How does a binder grip a protein face made largely of β-strands? Such a surface mixes greasy side chains, scattered charges and backbone groups, so shape and hydrogen bonding have to be solved together. Our target is an LSM domain-containing protein from Chlamydomonas, and our binder is a nanobody, numbered sequentially along its chain. Every structure here is computed, and every verdict on binding comes from a prediction about the interface, not a measurement.

Here is the target: MDSINAVKKLLYRHLKVTLTDGRTVYGDFLSVDVQGAIVIGNAHEEVLTSSGNVEKRNMGMVLVPKSFQKKVELQGTLEEKLRLAAAVS

And here is the starting nanobody, our first lead: QVQLQESGGGLVQAGGSLRLSCAASGSTFGINVMGWYRQAPGKQRELVAAIFRDGSAYYANSVKGRFTISRDNAANTVYLQMNSLKPEDTAVYYCNVLKRSPGELGKNYWGQGTQVTVSS

Folding the sequences together gives this model.
Amino acid sequence: MDSINAVKKLLYRHLKVTLTDGRTVYGDFLSVDVQGAIVIGNAHEEVLTSSGNVEKRNMGMVLVPKSFQKKVELQGTLEEKLRLAAAVS
Amino acid sequence: QVQLQESGGGLVQAGGSLRLSCAASGSTFGINVMGWYRQAPGKQRELVAAIFRDGSAYYANSVKGRFTISRDNAANTVYLQMNSLKPEDTAVYYCNVLKRSPGELGKNYWGQGTQVTVSS
Repeated sequence: MDSINAVKKLLYRHLKVTLTDGRTVYGDFLSVDVQGAIVIGNAHEEVLTSSGNVEKRNMGMVLVPKSFQKKVELQGTLEEKLRLAAAVS
Repeated sequence: QVQLQESGGGLVQAGGSLRLSCAASGSTFGINVMGWYRQAPGKQRELVAAIFRDGSAYYANSVKGRFTISRDNAANTVYLQMNSLKPEDTAVYYCNVLKRSPGELGKNYWGQGTQVTVSS
């Protein structure tokens, strides 16, 4: 629970989540549970179309199980990222 | 395989209150998040409030302090108490649940929507 409490300091920050299948989901960090699953609000993914363009697909709320999370990145200024690194360490 | 039924919408004067309800039925095991979105004419659907398994809640800034989300887990029902309503709250309100799906993204289920109209 203490590690979950530290992660909760990141709530409502904008996230980029890379899934294990390669997809990328962007949105607001709304919740995390004790198994590490996260809920992202106002979420979207960016998809490369057959014409080579990047298309934004709105997804609403997205629940990402811990096992499906390849990488989780905070989107923000350098100062915000440094505060985050200090809070999680 | 989750069916959602909203109720409680209607016409109300500014400053008034409404309580929305949404009952989930069908394959409700594994519902993790219940929430409300709204869509005004000509605007994108936006998240209004969500309530998580641990009872914690999220609110959009535009509704904080005026709206309260709650859930009855035994009844698989989520409520949105909307107080101090403003004309800007006029929209179709959609119930949404997010069901855990092992090894993949959770699945979203949506209600058909209930109209809320706030007159000045």

Each mutant is built on the current lead and compared with it.

## Val33 to leucine

We begin in CDR1 with p.Val33Leu. The valine packs against target Val39 and Met61. In this variant, the predicted interaction is weakened, and we keep the starting design. No reliable pose emerges, so we can only suspect that leucine is too long for the space.

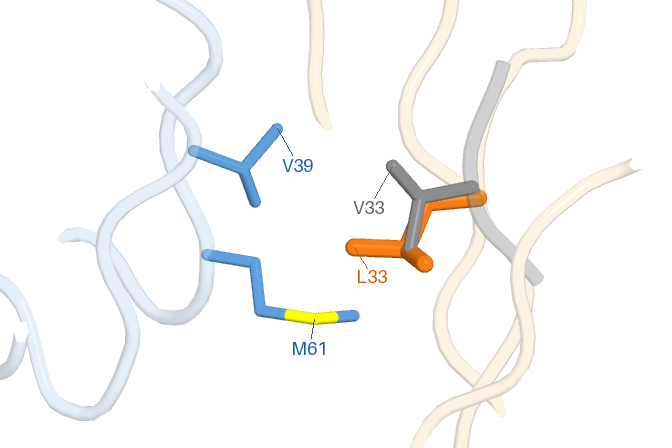
p.Val33Leu beside target Val39 and Met61, with the old side chain gray, the new one orange and target residues blue. Here and below, any dashes link polar atoms that lie close in one sampled model; the description keeps to bonds found in a majority of the models.

## Phe52 to valine

In CDR2, p.Phe52Val replaces a ring lying against target Leu30, Ser31 and Val39. Were the binder to take on this change, the expected result would be improved binding, so it becomes the current lead. Valine only grazes target Ser31, but binder Tyr58 gains a hydrogen bond to target Asp28, and binder Leu47 and Asn96 reach target Gly41 and Met61, respectively. Two hydrogen bonds to the target backbone disappear. The benefit may come from the interface resettling.

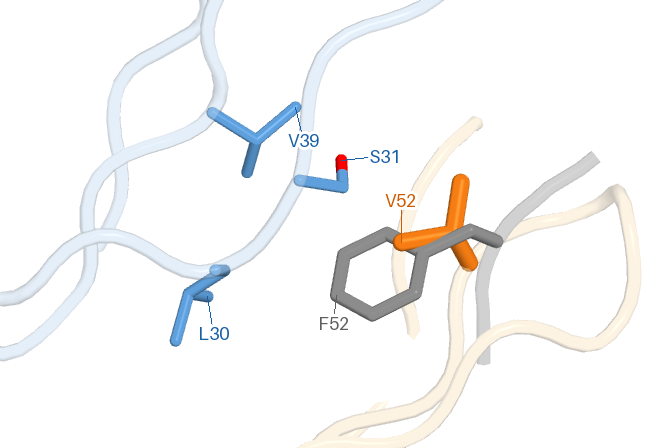
p.Phe52Val with target Leu30, Ser31 and Val39.

## Tyr58 to arginine

Also in CDR2 is p.Tyr58Arg. The tyrosine hydrogen-bonds to target Asp28 and rests on Leu30. The model reports impaired binding, and the lead stands. Arginine still packs on target Leu30 and bonds to its backbone, but forms no salt bridge with Asp28. A flexible chain probably covers this patch less well than a ring.

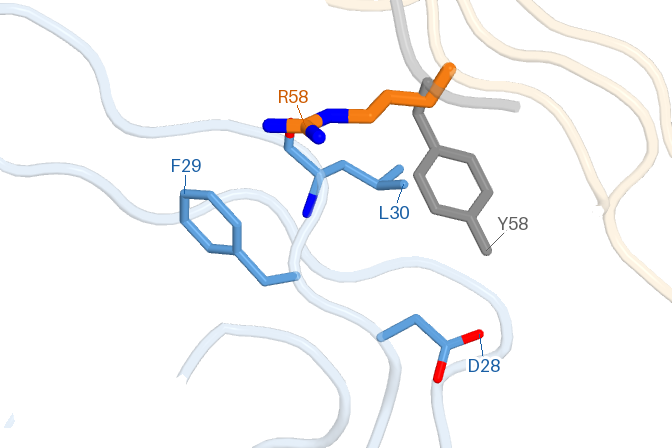
p.Tyr58Arg with target Asp28, Phe29 and Leu30.

## Gly35 and Leu105

Next comes p.Gly35Val/p.Leu105Phe. Gly35, in CDR1, brushes target Met61. Leu105, in CDR3, nestles among target Leu19, Val62, Val64 and Phe68, and makes a backbone hydrogen bond with Leu63. According to the structural model, the pair sharply decreases binding, and we drop it. There is no trustworthy pose. Both changes add bulk, and either could cause crowding.

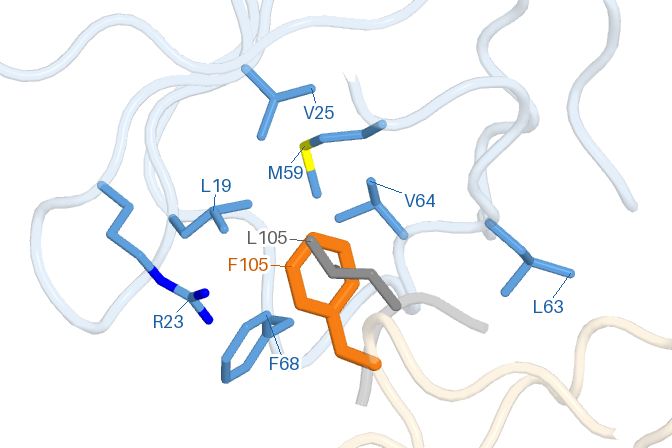
p.Leu105Phe amid target Leu19, Val64, Phe68 and their neighbors.

## Val33 to isoleucine

With p.Val33Ile, we return to the valine touching target Val39 and Met61. Here the predicted interaction is greatly weakened, so valine stays. Again the model cannot place the binder with confidence. Isoleucine and leucine each add just one carbon, which suggests a site with little spare room.

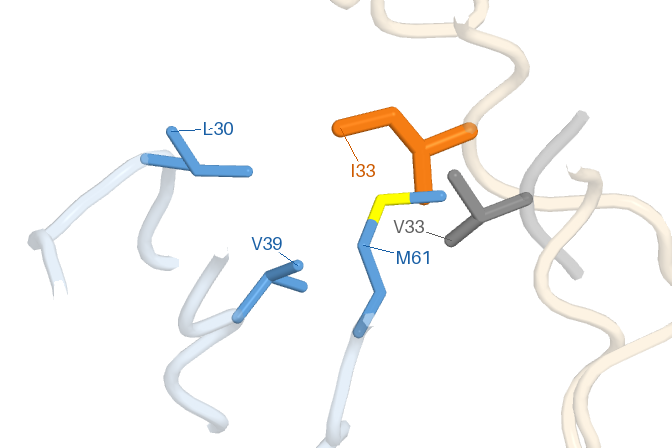
p.Val33Ile with target Leu30, Val39 and Met61.

## Ala50 to valine

In CDR2, p.Ala50Val enlarges a residue that only skims target Leu30 and Met61. Were the binder to adopt it, we would expect a loss of binding, so we pass. Valine does pack on target Met61, and new hydrogen bonds appear from CDR3, but framework Tyr37 loses its bonds to the backbone of target Asn42 and Gly60. Filling one gap seems to disturb a neighbor's grip.

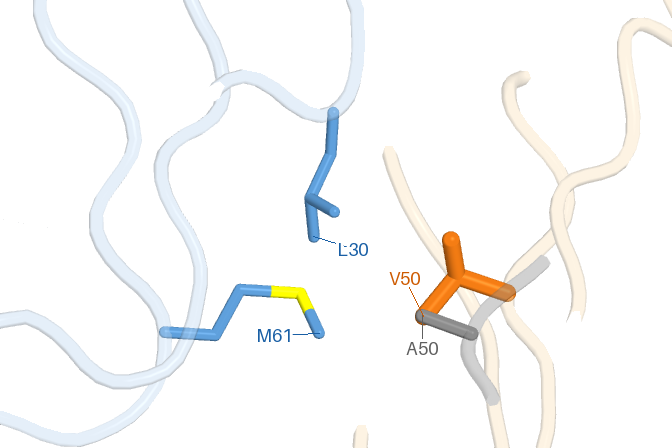
p.Ala50Val with target Leu30 and Met61.

## Tyr58 and Leu105

Now consider p.Tyr58Phe/p.Leu105Glu. The tyrosine contacts target Asp28 and Leu30, while the leucine sits in the hydrophobic cluster around target Val62. The model returns severely impaired binding, and neither change is kept. No dependable pose remains. Burying a carboxylate among greasy residues is a plausible cause, but we cannot separate that from losing the tyrosine hydroxyl.

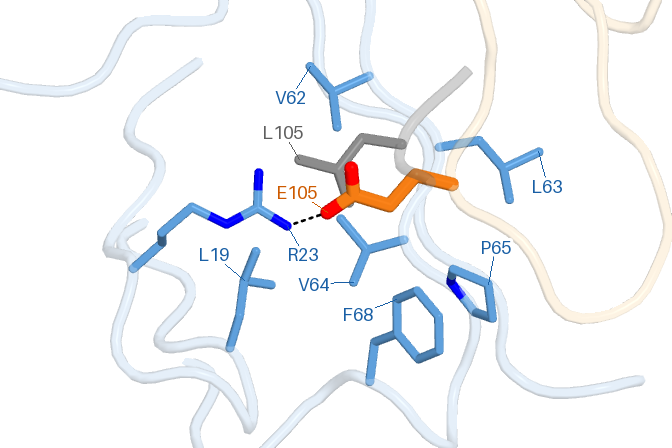
p.Leu105Glu amid target Leu19, Val62, Val64 and Phe68.

## Ser101 and Glu104

Both changes in p.Ser101Leu/p.Glu104Gly fall in CDR3. Ser101 has no persistent target contact, and Glu104 lightly touches target Leu63, Pro65 and Phe68. According to the structural model, binding is essentially unaffected, and the lead stays. The replacements make equally little contact, so these side chains appear peripheral.

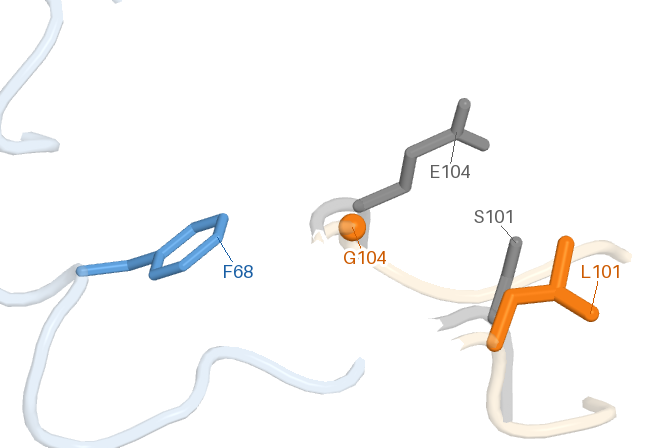
p.Ser101Leu/p.Glu104Gly with target Phe68.

## Leu105 to valine

On its own, p.Leu105Val shortens the residue packed against target Leu19, Val62, Val64 and Phe68. In this mutant, the computed interaction is much weaker, and leucine remains. No convincing pose is found. Valine is still hydrophobic, so it probably lacks the reach or shape this cluster needs.

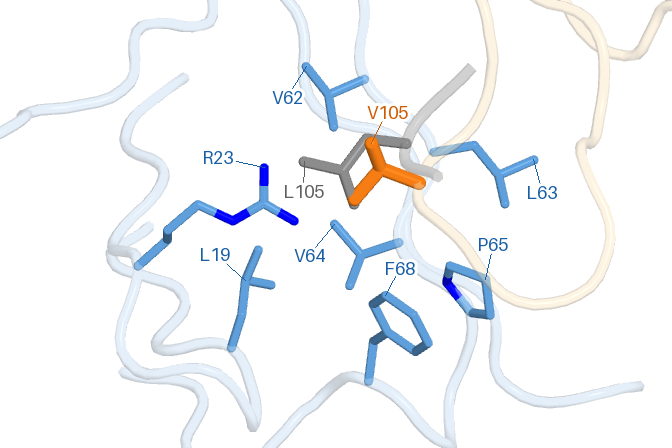
p.Leu105Val amid target Leu19, Val62, Val64 and Phe68.

## Leu105 to isoleucine

With p.Leu105Ile, the residue in that same cluster keeps its size but moves its branch. Were the binder to take this on, predicted binding would fall, so we leave it. Isoleucine touches the same four residues, but the backbone bond to target Leu63 passes to binder Gly106, and binder Tyr58 loses its bond to target Asp28. Branching next to the backbone, as valine also does, may seat the loop less well.

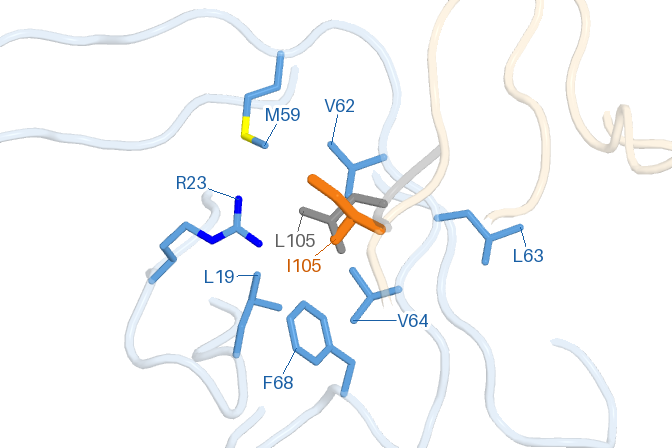
p.Leu105Ile amid target Leu19, Val62, Leu63, Val64 and Phe68.

## Tyr58 to glycine

The change p.Tyr58Gly removes the side chain that meets target Asp28 and Leu30. The model gives strongly impaired binding, and the lead holds. Glycine retains only a faint contact with target Leu30, so the likely cost is the lost packing and hydrogen bond together.

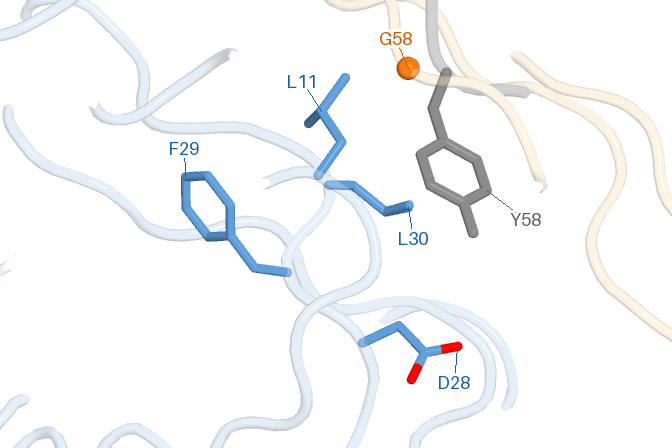
p.Tyr58Gly with target Asp28, Phe29 and Leu30.

## Leu98 to proline

In CDR3, p.Leu98Pro alters a leucine spanning target Met61, Val62 and Leu63. According to the structural model, this decreases binding, and we discard it. Proline keeps only target Met61, the pose shifts, and binder Tyr37 loses its bonds to the target backbone. Shorter reach and a constrained backbone could both contribute.

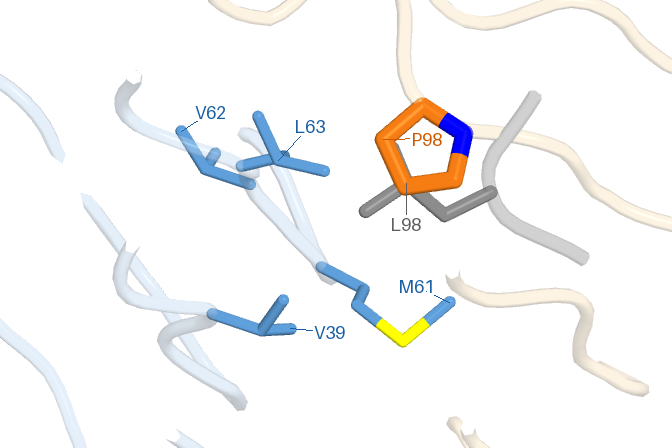
p.Leu98Pro with target Met61, Val62 and Leu63.

## Tyr58 to tryptophan

With p.Tyr58Trp, we revisit the tyrosine that bonds to target Asp28 and lies on Leu30. In this variant, the predicted interaction is strengthened, and it becomes the current lead. Tryptophan packs on both residues without that hydrogen bond. Taken with arginine and glycine, this suggests that broad aromatic coverage matters more than the particular bond.

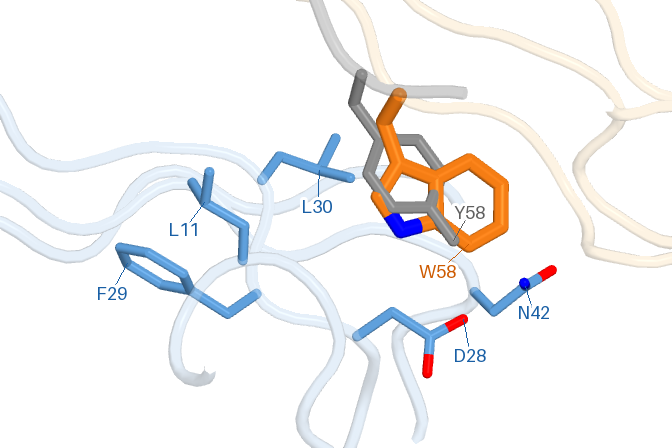
p.Tyr58Trp with target Asp28, Leu30 and Asn42.

## Asn108 to aspartate

In CDR3, p.Asn108Asp changes an amide that hydrogen-bonds to the backbone of target Met59 and Met61 and packs on Met61. Were the binder to accept it, we would expect a large loss of binding, so asparagine stays. Aspartate hardly reaches target Met61, and both bonds vanish, along with several contacts elsewhere. The likely reason is that a carboxylate cannot donate hydrogen bonds to backbone carbonyls.

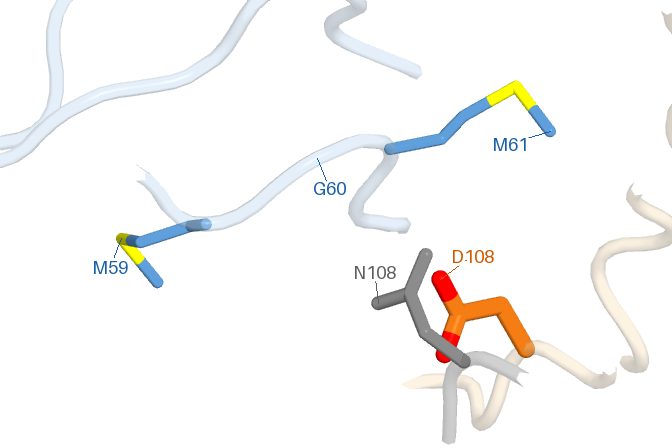
p.Asn108Asp with target Met59, Gly60 and Met61.

## Val52 to phenylalanine

The change p.Val52Phe restores the original residue where valine now packs on target Ser31. The model shows roughly unaltered binding, and we keep valine. The ring regains target Leu30 and Val39, while binder Leu47 loses target Gly41 and binder Leu98 loses target Val62. These may cancel. Valine's earlier advantage apparently depends on context, since position 58 now holds tryptophan.

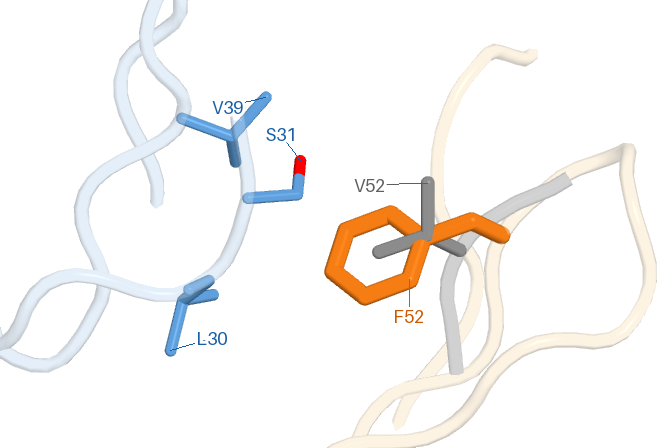
p.Val52Phe with target Leu30, Ser31 and Val39.

## Asn32 and Glu104

In p.Asn32Arg/p.Glu104Ser, the CDR1 asparagine packs on target Leu63, and the CDR3 glutamate brushes target Leu63, Pro65 and Phe68. According to the structural model, the pair increases binding, and it becomes the current lead. Arg32 keeps the Leu63 contact and forms a salt bridge with target Asp33, while binder Arg100 gives up both partners. Ser104 remains marginal. Arginine may be better placed at 32, but neither change is tested alone.

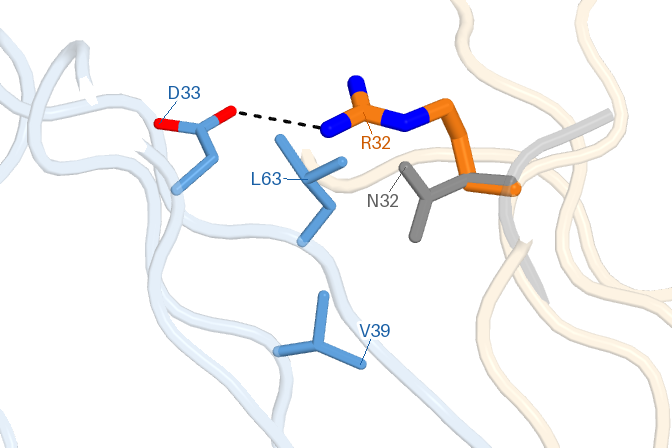
p.Asn32Arg with target Asp33, Val39 and Leu63.

## What this target wants

The best design overall carries p.Asn32Arg/p.Phe52Val/p.Tyr58Trp/p.Glu104Ser. Its predicted binding is far better than the start's, although the modelled interface is only moderately confident.

Its sequence is: QVQLQESGGGLVQAGGSLRLSCAASGSTFGIRVMGWYRQAPGKQRELVAAIVRDGSAWYANSVKGRFTISRDNAANTVYLQMNSLKPEDTAVYYCNVLKRSPGSLGKNYWGQGTQVTVSS

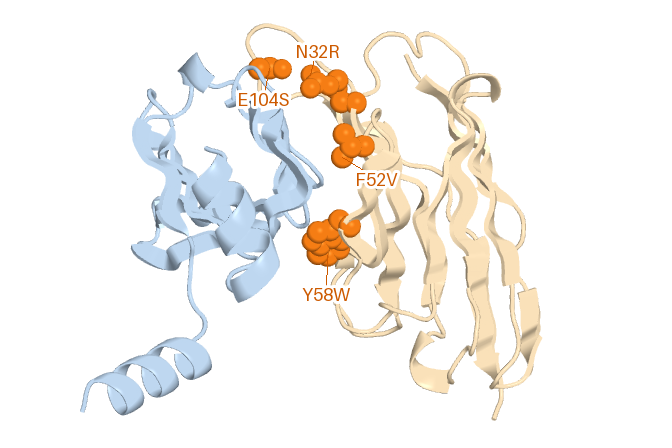
The whole final complex, with the target pale blue, the binder pale orange and side chains that differ from the start as orange spheres.

The predictions favor a close fit along the target strand from Met59 to Val64. On the binder, that means leucine at 105 for the hydrophobic cluster, leucine at 98 across the strand, and hydrogen-bond donors at Asn108 and Tyr37 for the target backbone. Beside target Met61, they favor keeping Val33 and Ala50 small.

They also favor a broad aromatic at binder position 58, with tryptophan covering target Arg13, Asp28 and Leu30, and, more tentatively, arginine at 32 facing target Asp33. Binder positions 101 and 104 look tolerant, as does 52 alongside Trp58.

They argue against extra bulk at 33 or 50, β-branching at 105, proline at 98, aspartate at 108, and giving up the ring at 58.